Client: My target is a DUF2188 domain-containing protein from Cupriavidus, possibly just one domain of it: MPNIHVVPADNGWTVEHAGGGDGTTFPSQEEAVRAGTEQAKREKVELLVHGRDGQIQEPNSFGNDPRDIKG

My starting binder is an antibody Fv, numbered sequentially along each chain: VH: EVKLVESEGGLVQPGSSMKFSCTASGFTFRGFIMAWVRQVPGKGLEWVANIYLNSRYQDYLDSLKSRFIISRDNAKNILYLQMSSLKSEDTATYYCARGIYSLWINYWGQGTTLTVSS VL: DIVMTQSQKFMSTSVGDRVSVTCKASQNIKKKLAWYQQKPGQSPKALIYSASTRRSGVPDRFTGSGSGTDFTLTINNVQSEDLAYFCQQYFNYPITFGGGTKLEIK

Co-folded model of the target and the binder:
């Protein structure tokens, strides 16, 4: 599966596959990251979150190494 | 100030190999997808390849993937393009490029010219 | 592959004019479209991304419009340095460019 990108859009933030063309737009970056994280976990791919300046945050990988977070 | 500076171009014969480098400064190099785009004389711009932050993923123009290798050195802020089995149709100006999102290019280098001629 | 067509290869114009450069995609690319300017002997410079969003520092005389398959770059108050314009889609790999439109300034 292609990696998941969270990118800025005119009216929010879009969760999309690399080079896949399609995507879902959310009102905020937080909502897009939440949805993108769940999708990346299901598909076992990396999540790349782009800032408005185009710089990418450290990618999160959800392949065969999930983390259990309590709290 | 974002700067992308490609290594010197050259004139080579068909079948030769060549490697371009691109030295990046003025930004956090490891935070961006980097690409090579070439401009063929008398034709337009053609995307060659791009490489992700940690070099785990690369995408290539299908016709070039058997002969061209994109790579990066994040410690030195250098992007590379290794080209082998060069053909006359590879004659072009090659641009180092900084990619944004899924992938438009917000900064271009000055360009470096490869001529492949017998 | 998505073919980007700029049907006007050359356009004659004068300093101060308003011109429209068109770009057509072979399939729906939503707003995943960028515009570049290239002066002779120089590398391309990004003007617009997302079809209509001007890059920081680009004068407001450059306006992008359109979505889907039909896109327009409108250039108001043409300057003597306005020379060639290329569109680019980034909807699918391979990313592809239009053939370019050169302005011939009188």
């Amino acid at each position: 599966m292609p990696n998941i990108h969270v990118v800025p859009a005119d009216n929010g933030w879009t969760v999309e596959h690399a080079g896949g063309g399609d995507g879902t737009t959310f009102p905020s970056q937080e909502e897009a990251v939440r949805a993108g994280t769940e999708q990346a976990k299901r598909e076992k791919v990396e999540l790349l979150v782009h800032g408005r300046d185009g710089q990418i945050q450290e990618p999160n990988s959800f392949g065969n190494d999930p983390r259990d977070i309590k709290g | 100030e974002v700067k992308l500076v490609e290594s010197e171009g050259g004139l080579v014969q068909p079948g030769s190999s060549m490697k371009f480098s691109c030295t990046a400064s003025g930004f956090t190099f490891r935070g961006f997808i980097m690409a090579w785009v070439r401009q063929v004389p008398g034709k337009g711009l053609e995307w060659v390849a791009n490489i992700y932050l940690n070099s785990r993923y690369q995408d290539y123009l299908d016709s070039l993937k058997s002969r061209f290798i994109i790579s990066r050195d994040n410690a030195k802020n250098i992007l590379y393009l290794q080209m082998s089995s060069l053909k006359s149709e590879d004659t072009a100006t090659y641009y180092c490029a900084r990619g944004i999102y899924s992938l438009w290019i917000n900064y271009w280098g000055q360009g470096t010219t490869l001529t492949v001629s017998s | 592959d998505i073919v980007m067509t700029q049907s006007q290869k050359f356009m004659s114009t004068s300093v101060g004019d308003r011109v429209s450069v068109t770009c057509k995609a072979s399939q729906n690319i939503k707003k995943k479209l960028a515009w570049y300017q290239q002066k002779p002997g120089q590398s391309p410079k990004a003007l617009i991304y997302s079809a209509s969003t001007r890059r920081s520092g680009v004068p407001d005389r450059f306006t992008g419009s359109g979505s889907g398959t039909d896109f327009t770059l409108t250039i108001n108050n043409v300057q003597s340095e306005d020379l060639a314009y290329f569109c680019q889609q980034y909807f699918n790999y391979p990313i592809t460019f239009g053939g370019g439109t050169k302005l011939e300034i009188k």

What is the site like?

Consultant: It spans target strands carrying His5, Val7, Glu16, Glu46, Leu48 and Gly54 through Ile56, plus neighbouring loops, including Gly19 through Gly21. All structures and binding outcomes here are computed, not measured.

Client: Would changing VH glycine 31 to isoleucine outcompete the starting design?

Consultant: No, it would plausibly lose badly. This CDR-H1 glycine makes a backbone hydrogen bond with target Ile56, and the candidate has no reliable placement. Branching so near the backbone may disturb that pairing.

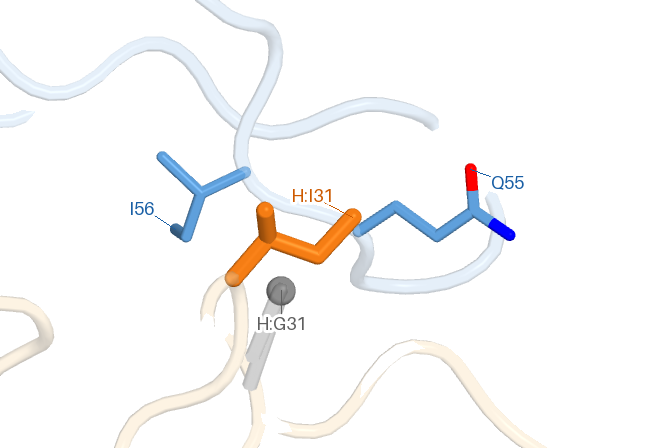
VH glycine 31 to isoleucine near Gln55 and Ile56, with the old side chain gray, the new orange and target residues blue. Here and below, any dashes link polar atoms that lie close in one sampled model; the text goes by what most predictions agree on, which may be fewer bonds.

Client: How does VH phenylalanine 32 to leucine fare?

Consultant: Far worse, by prediction. The ring rests against target Gly54 and Gln55, and with leucine the binding arrangement becomes uncertain. A flat ring probably covers glycine's exposed backbone better.

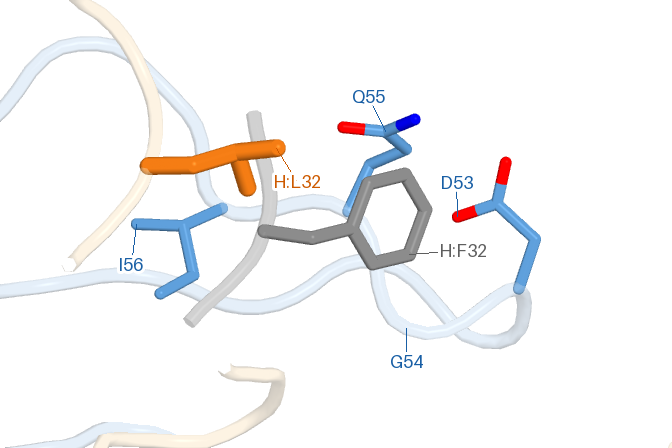
VH phenylalanine 32 to leucine near target Gly54 and Gln55.

Client: Does VH tyrosine 52 to serine improve, impair or maintain binding?

Consultant: It likely impairs it severely. This CDR-H2 tyrosine hydrogen-bonds to target His5 and lies against His5 and Leu48. Serine yields no dependable complex, perhaps because it is too short to reach them.

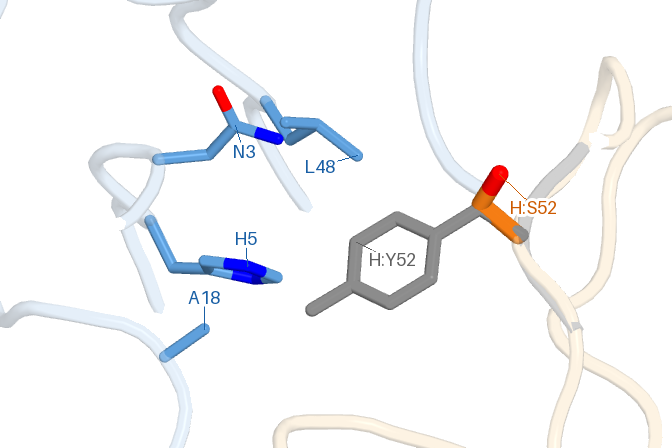
VH tyrosine 52 to serine, overlaid on the earlier pose, near target His5 and Leu48.

Client: What is the expected outcome of VL lysine 32 to histidine?

Consultant: Probably diminished binding. The CDR-L1 lysine forms a salt bridge with target Glu16. Histidine, shorter and mostly neutral, is presumably a poor substitute, and the candidate's position is uncertain.

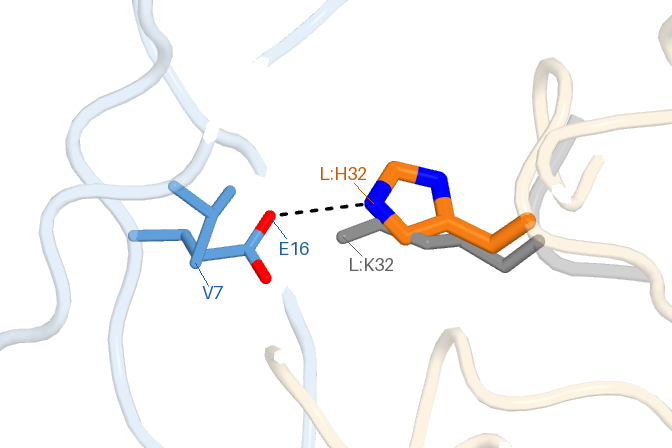
VL lysine 32 to histidine near target Val7 and Glu16.

Client: Is binding preserved with VH tyrosine 101 to phenylalanine?

Consultant: Yes, essentially, in the prediction. This CDR-H3 ring keeps touching target Val7, Pro8 and His50 and adds Gly54, while losing the hydrogen bond to Arg52's backbone. The hydroxyl seems dispensable, but without a gain, tyrosine stays.

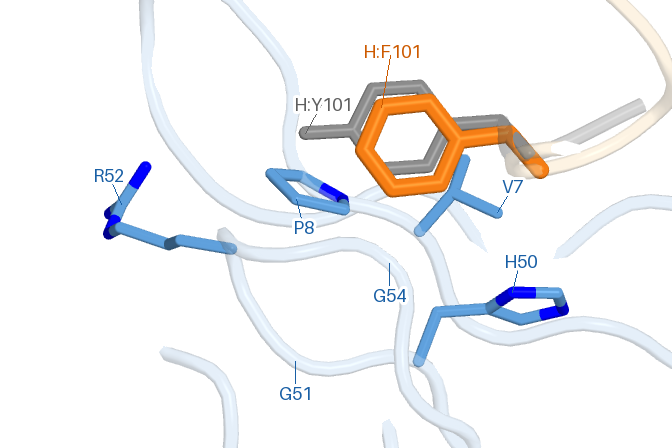
VH tyrosine 101 to phenylalanine near target Val7, Pro8, His50 and Arg52.

Client: Would VL lysine 32 to glutamate compromise the binder's hold?

Consultant: Yes, likely severely, and no credible placement emerges. The salt bridge partner of target Glu16 becomes another acid, which probably repels it. That fits a larger predicted loss than with histidine.

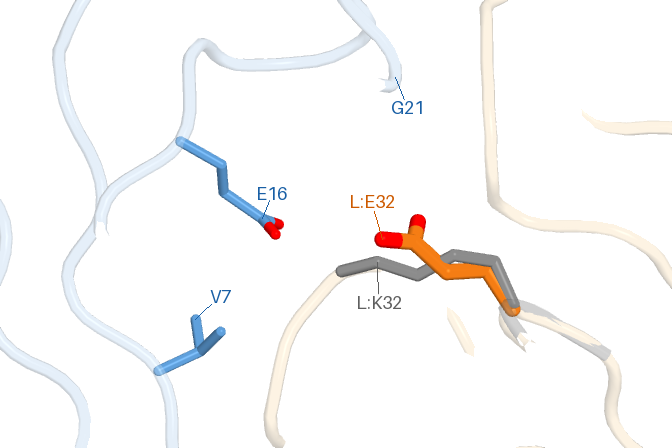
VL lysine 32 to glutamate, overlaid on the earlier pose, near target Glu16.

Client: Would VL tyrosine 93 to tryptophan outcompete the starting design?

Consultant: No, it would plausibly lose by a wide margin. The CDR-L3 tyrosine sits against target Gly19. Tryptophan leaves the docking unresolved, possibly because its double ring is too bulky beside that loop.

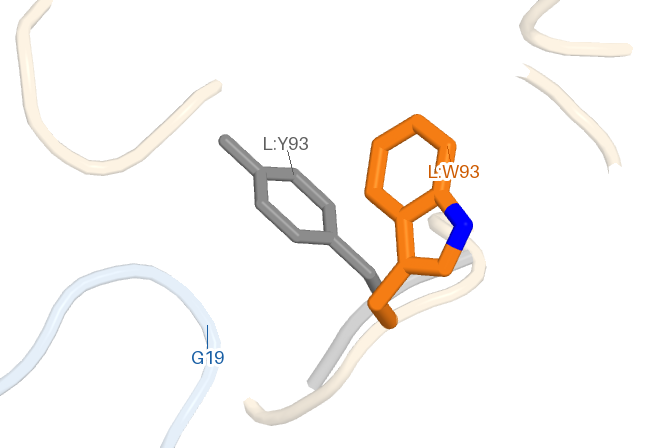
VL tyrosine 93 to tryptophan, overlaid on the earlier pose, near target Gly19.

Client: How about VH leucine 53 to proline?

Consultant: It is predicted to fare better. Both residues touch target Ile56, so contacts don't explain the gain; proline may stiffen CDR-H2 in a useful shape. This becomes the best design so far, and the next changes build on it.

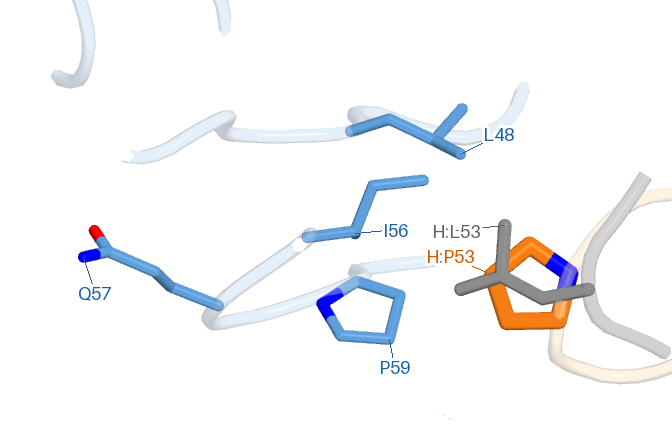
VH leucine 53 to proline near target Leu48 and Ile56.

Client: What is your estimate for VH arginine 56 to lysine together with VH tyrosine 101 to histidine?

Consultant: They likely impair binding relative to the best design so far. Arginine's salt bridge with target Glu46 disappears, and lysine finds no lasting partner. Histidine keeps Val7, Pro8 and His50 but loses Gly54 and the bond to Arg52's backbone. Either change could be responsible.

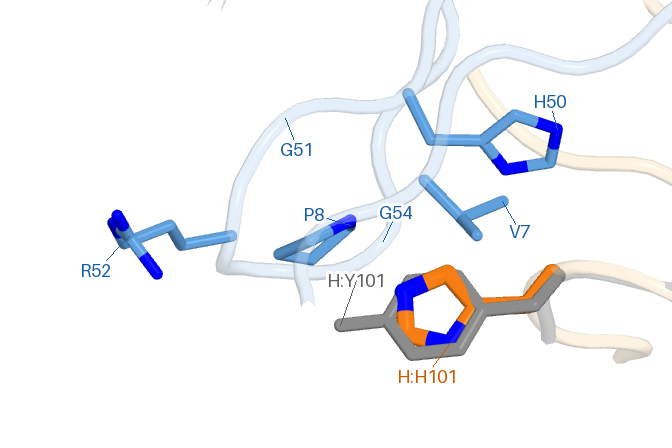
VH tyrosine 101 to histidine near target Val7, Pro8, His50 and Gly54.

Client: What should I expect from VH glycine 31 to arginine with VL asparagine 92 to arginine?

Consultant: Probably improved binding, so both carry forward. VH Arg31 keeps the backbone pairing with target Ile56, adds another hydrogen bond to that backbone and leans on Gln55. Evidently position 31 can take a side chain unbranched near its base. VL Arg92 touches target Gly19, as asparagine does.

Elsewhere, VL Tyr93 gains a backbone bond with Gly19, while VH Tyr52 loses its bond to His5 and VH Tyr101 its contact with Gly54. Neither arginine can be credited alone.

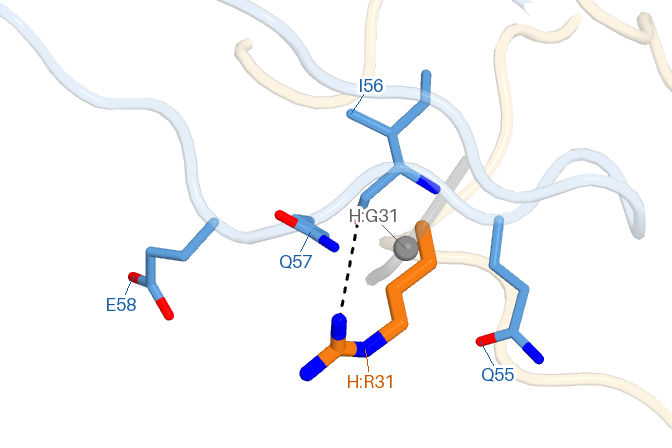
VH glycine 31 to arginine near target Gln55 and Ile56.

Client: Does binding survive VH tyrosine 57 to phenylalanine?

Consultant: It is predicted to be reduced. Either CDR-H2 ring contacts target Asn3 and Glu46, and VH Ser102 even gains contact with His5, so the contacts leave this loss unexplained.

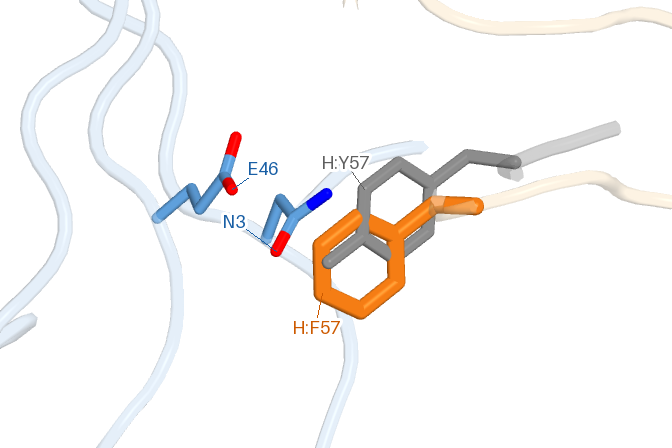
VH tyrosine 57 to phenylalanine near target Asn3 and Glu46.

Client: Would VH phenylalanine 32 to isoleucine plus VH isoleucine 100 to asparagine compromise the hold?

Consultant: Yes, likely drastically, leaving no trustworthy complex. Both original residues cover target Gly54, and phenylalanine also meets Gln55. Removing the ring and making its partner polar may undo that cover, though their separate effects are unknown.

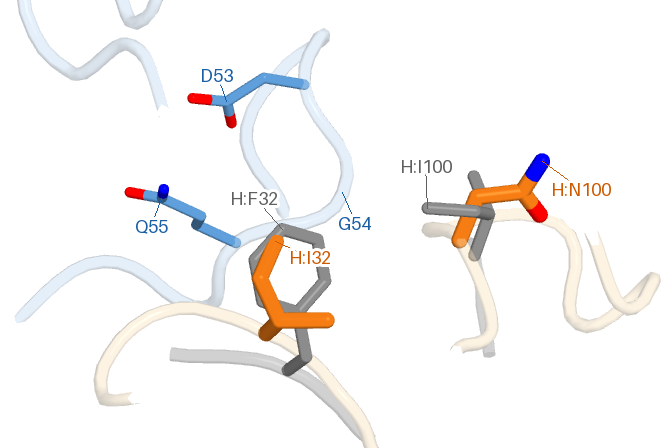
VH phenylalanine 32 to isoleucine and isoleucine 100 to asparagine near target Gly54 and Gln55.

Client: Would VH tyrosine 52 to glutamate outcompete the best design so far?

Consultant: Yes, plausibly by a wide margin, and it carries forward. Tyrosine by now only rests against target His5 and Leu48. Glutamate keeps both contacts and hydrogen-bonds to Asn3 and His5, probably because it offers strong acceptors with the reach serine lacks.

Nearby, VH Pro53 gains Leu48, and VH Tyr57 trades Glu46 for Pro2 and Ala18. VH Tyr101 loses contact with His50.

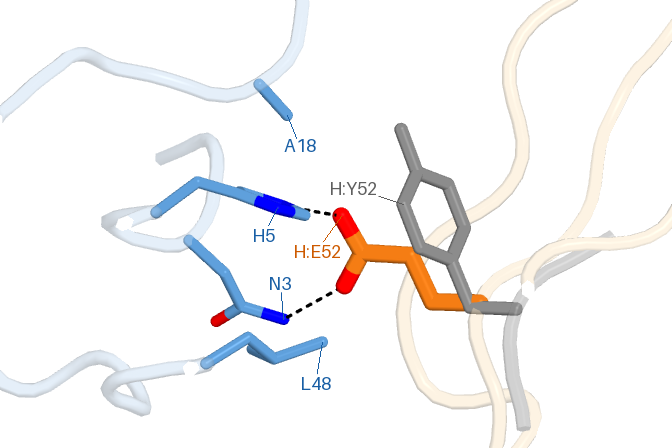
VH tyrosine 52 to glutamate near target Asn3, His5 and Leu48.

Client: How does VH asparagine 54 to aspartate compare?

Consultant: About equally, by prediction, so asparagine stays. Its hydrogen bond from CDR-H2 to target Glu46 goes, and aspartate makes no persistent contact. That bond apparently contributes little.

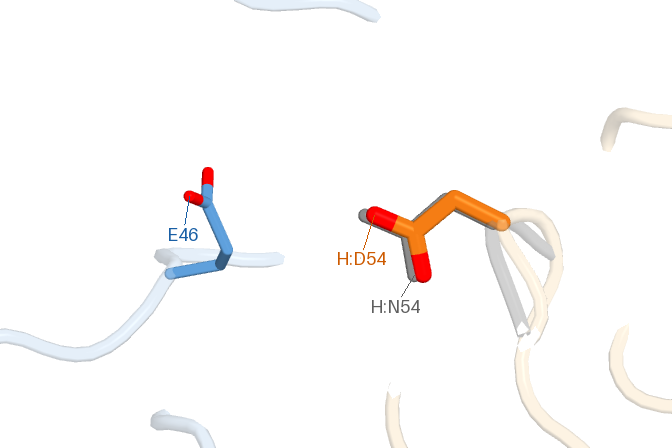
VH asparagine 54 to aspartate near target Glu46.

Client: Do VH arginine 31 to lysine and VL arginine 92 to valine together improve, impair or maintain binding?

Consultant: They likely maintain it, and both arginines stay. Lysine preserves the contact with target Gln55 and the backbone pairing with Ile56. Valine touches Gly21, as VL Arg92 now does. Neither position seems to require arginine specifically.

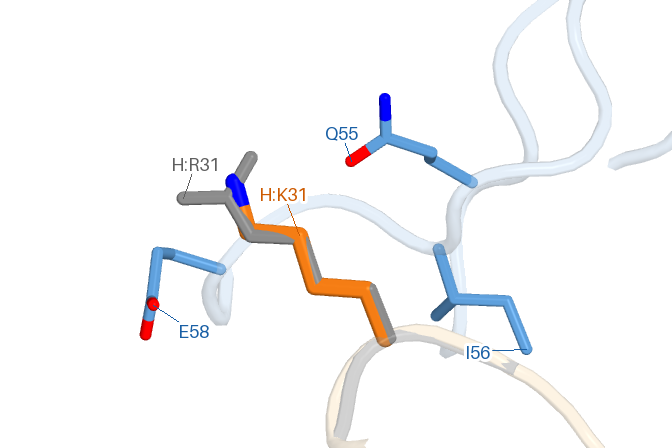
VH arginine 31 to lysine near target Gln55 and Ile56.

Client: What is expected from VH threonine 28 to serine?

Consultant: Probably unchanged binding, so threonine remains. Both residues merely graze target Gln55 from CDR-H1, so the missing methyl group presumably matters little.

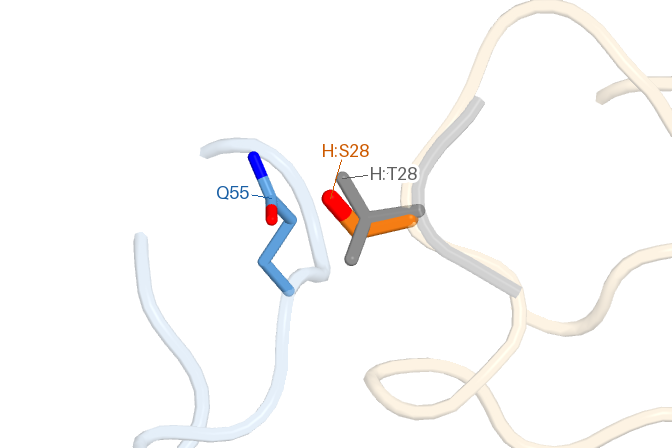
VH threonine 28 to serine near target Gln55.

Client: Is binding preserved with VL tyrosine 93 to methionine?

Consultant: Yes, it is predicted to be essentially preserved, and tyrosine is kept. Methionine lies against target Gly19 and retains the backbone hydrogen bond. A ring seems unnecessary, and this flexible chain may fit where tryptophan struggles.

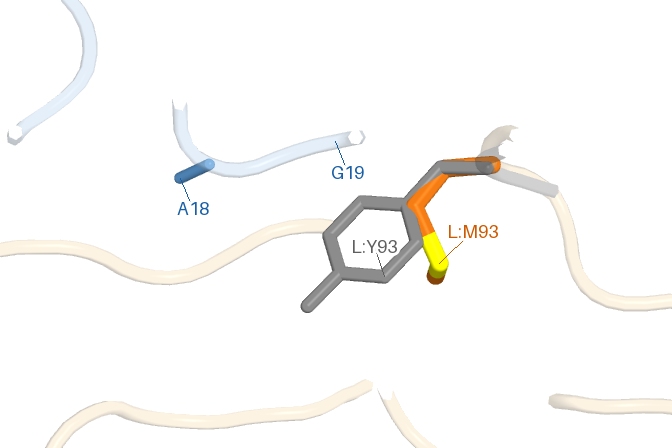
VL tyrosine 93 to methionine near target Ala18 and Gly19.

Client: Which design is best overall?

Consultant: The one combining VH glycine 31 to arginine, tyrosine 52 to glutamate and leucine 53 to proline with VL asparagine 92 to arginine. It is predicted to bind far better than the start, with a confidently modelled interface: VH: EVKLVESEGGLVQPGSSMKFSCTASGFTFRRFIMAWVRQVPGKGLEWVANIEPNSRYQDYLDSLKSRFIISRDNAKNILYLQMSSLKSEDTATYYCARGIYSLWINYWGQGTTLTVSS VL: DIVMTQSQKFMSTSVGDRVSVTCKASQNIKKKLAWYQQKPGQSPKALIYSASTRRSGVPDRFTGSGSGTDFTLTINNVQSEDLAYFCQQYFRYPITFGGGTKLEIK

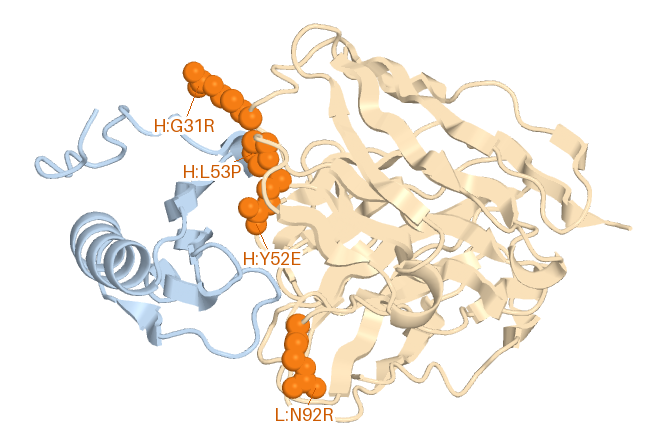
The whole final complex, with the target pale blue, the binder pale orange and changed side chains as orange spheres.

Client: So what does this target want from a binder?

Consultant: The predictions favor glutamate at VH 52, bonding to target Asn3 and His5, beside proline at VH 53 against Leu48 and Ile56. They favor positive partners for the target's acids: VL Lys32 for Glu16 and, less conclusively, VH Arg56 for Glu46. VH Arg30 also pairs with Glu58, though that is untested.

Along target Gly54 through Ile56, they favor VH Phe32 and Ile100 as a nonpolar cover, with arginine or lysine at VH 31 keeping the backbone pairing. VH 101 suits tyrosine or phenylalanine against Val7 and Pro8, while VH 57 prefers tyrosine. VL Phe91 and Tyr93 hold the target's glycine loop through backbone bonds, and methionine also serves at 93.

The predictions argue against isoleucine at VH 31, losing the ring at VH 32, serine at VH 52, histidine or especially glutamate at VL 32, and tryptophan at VL 93.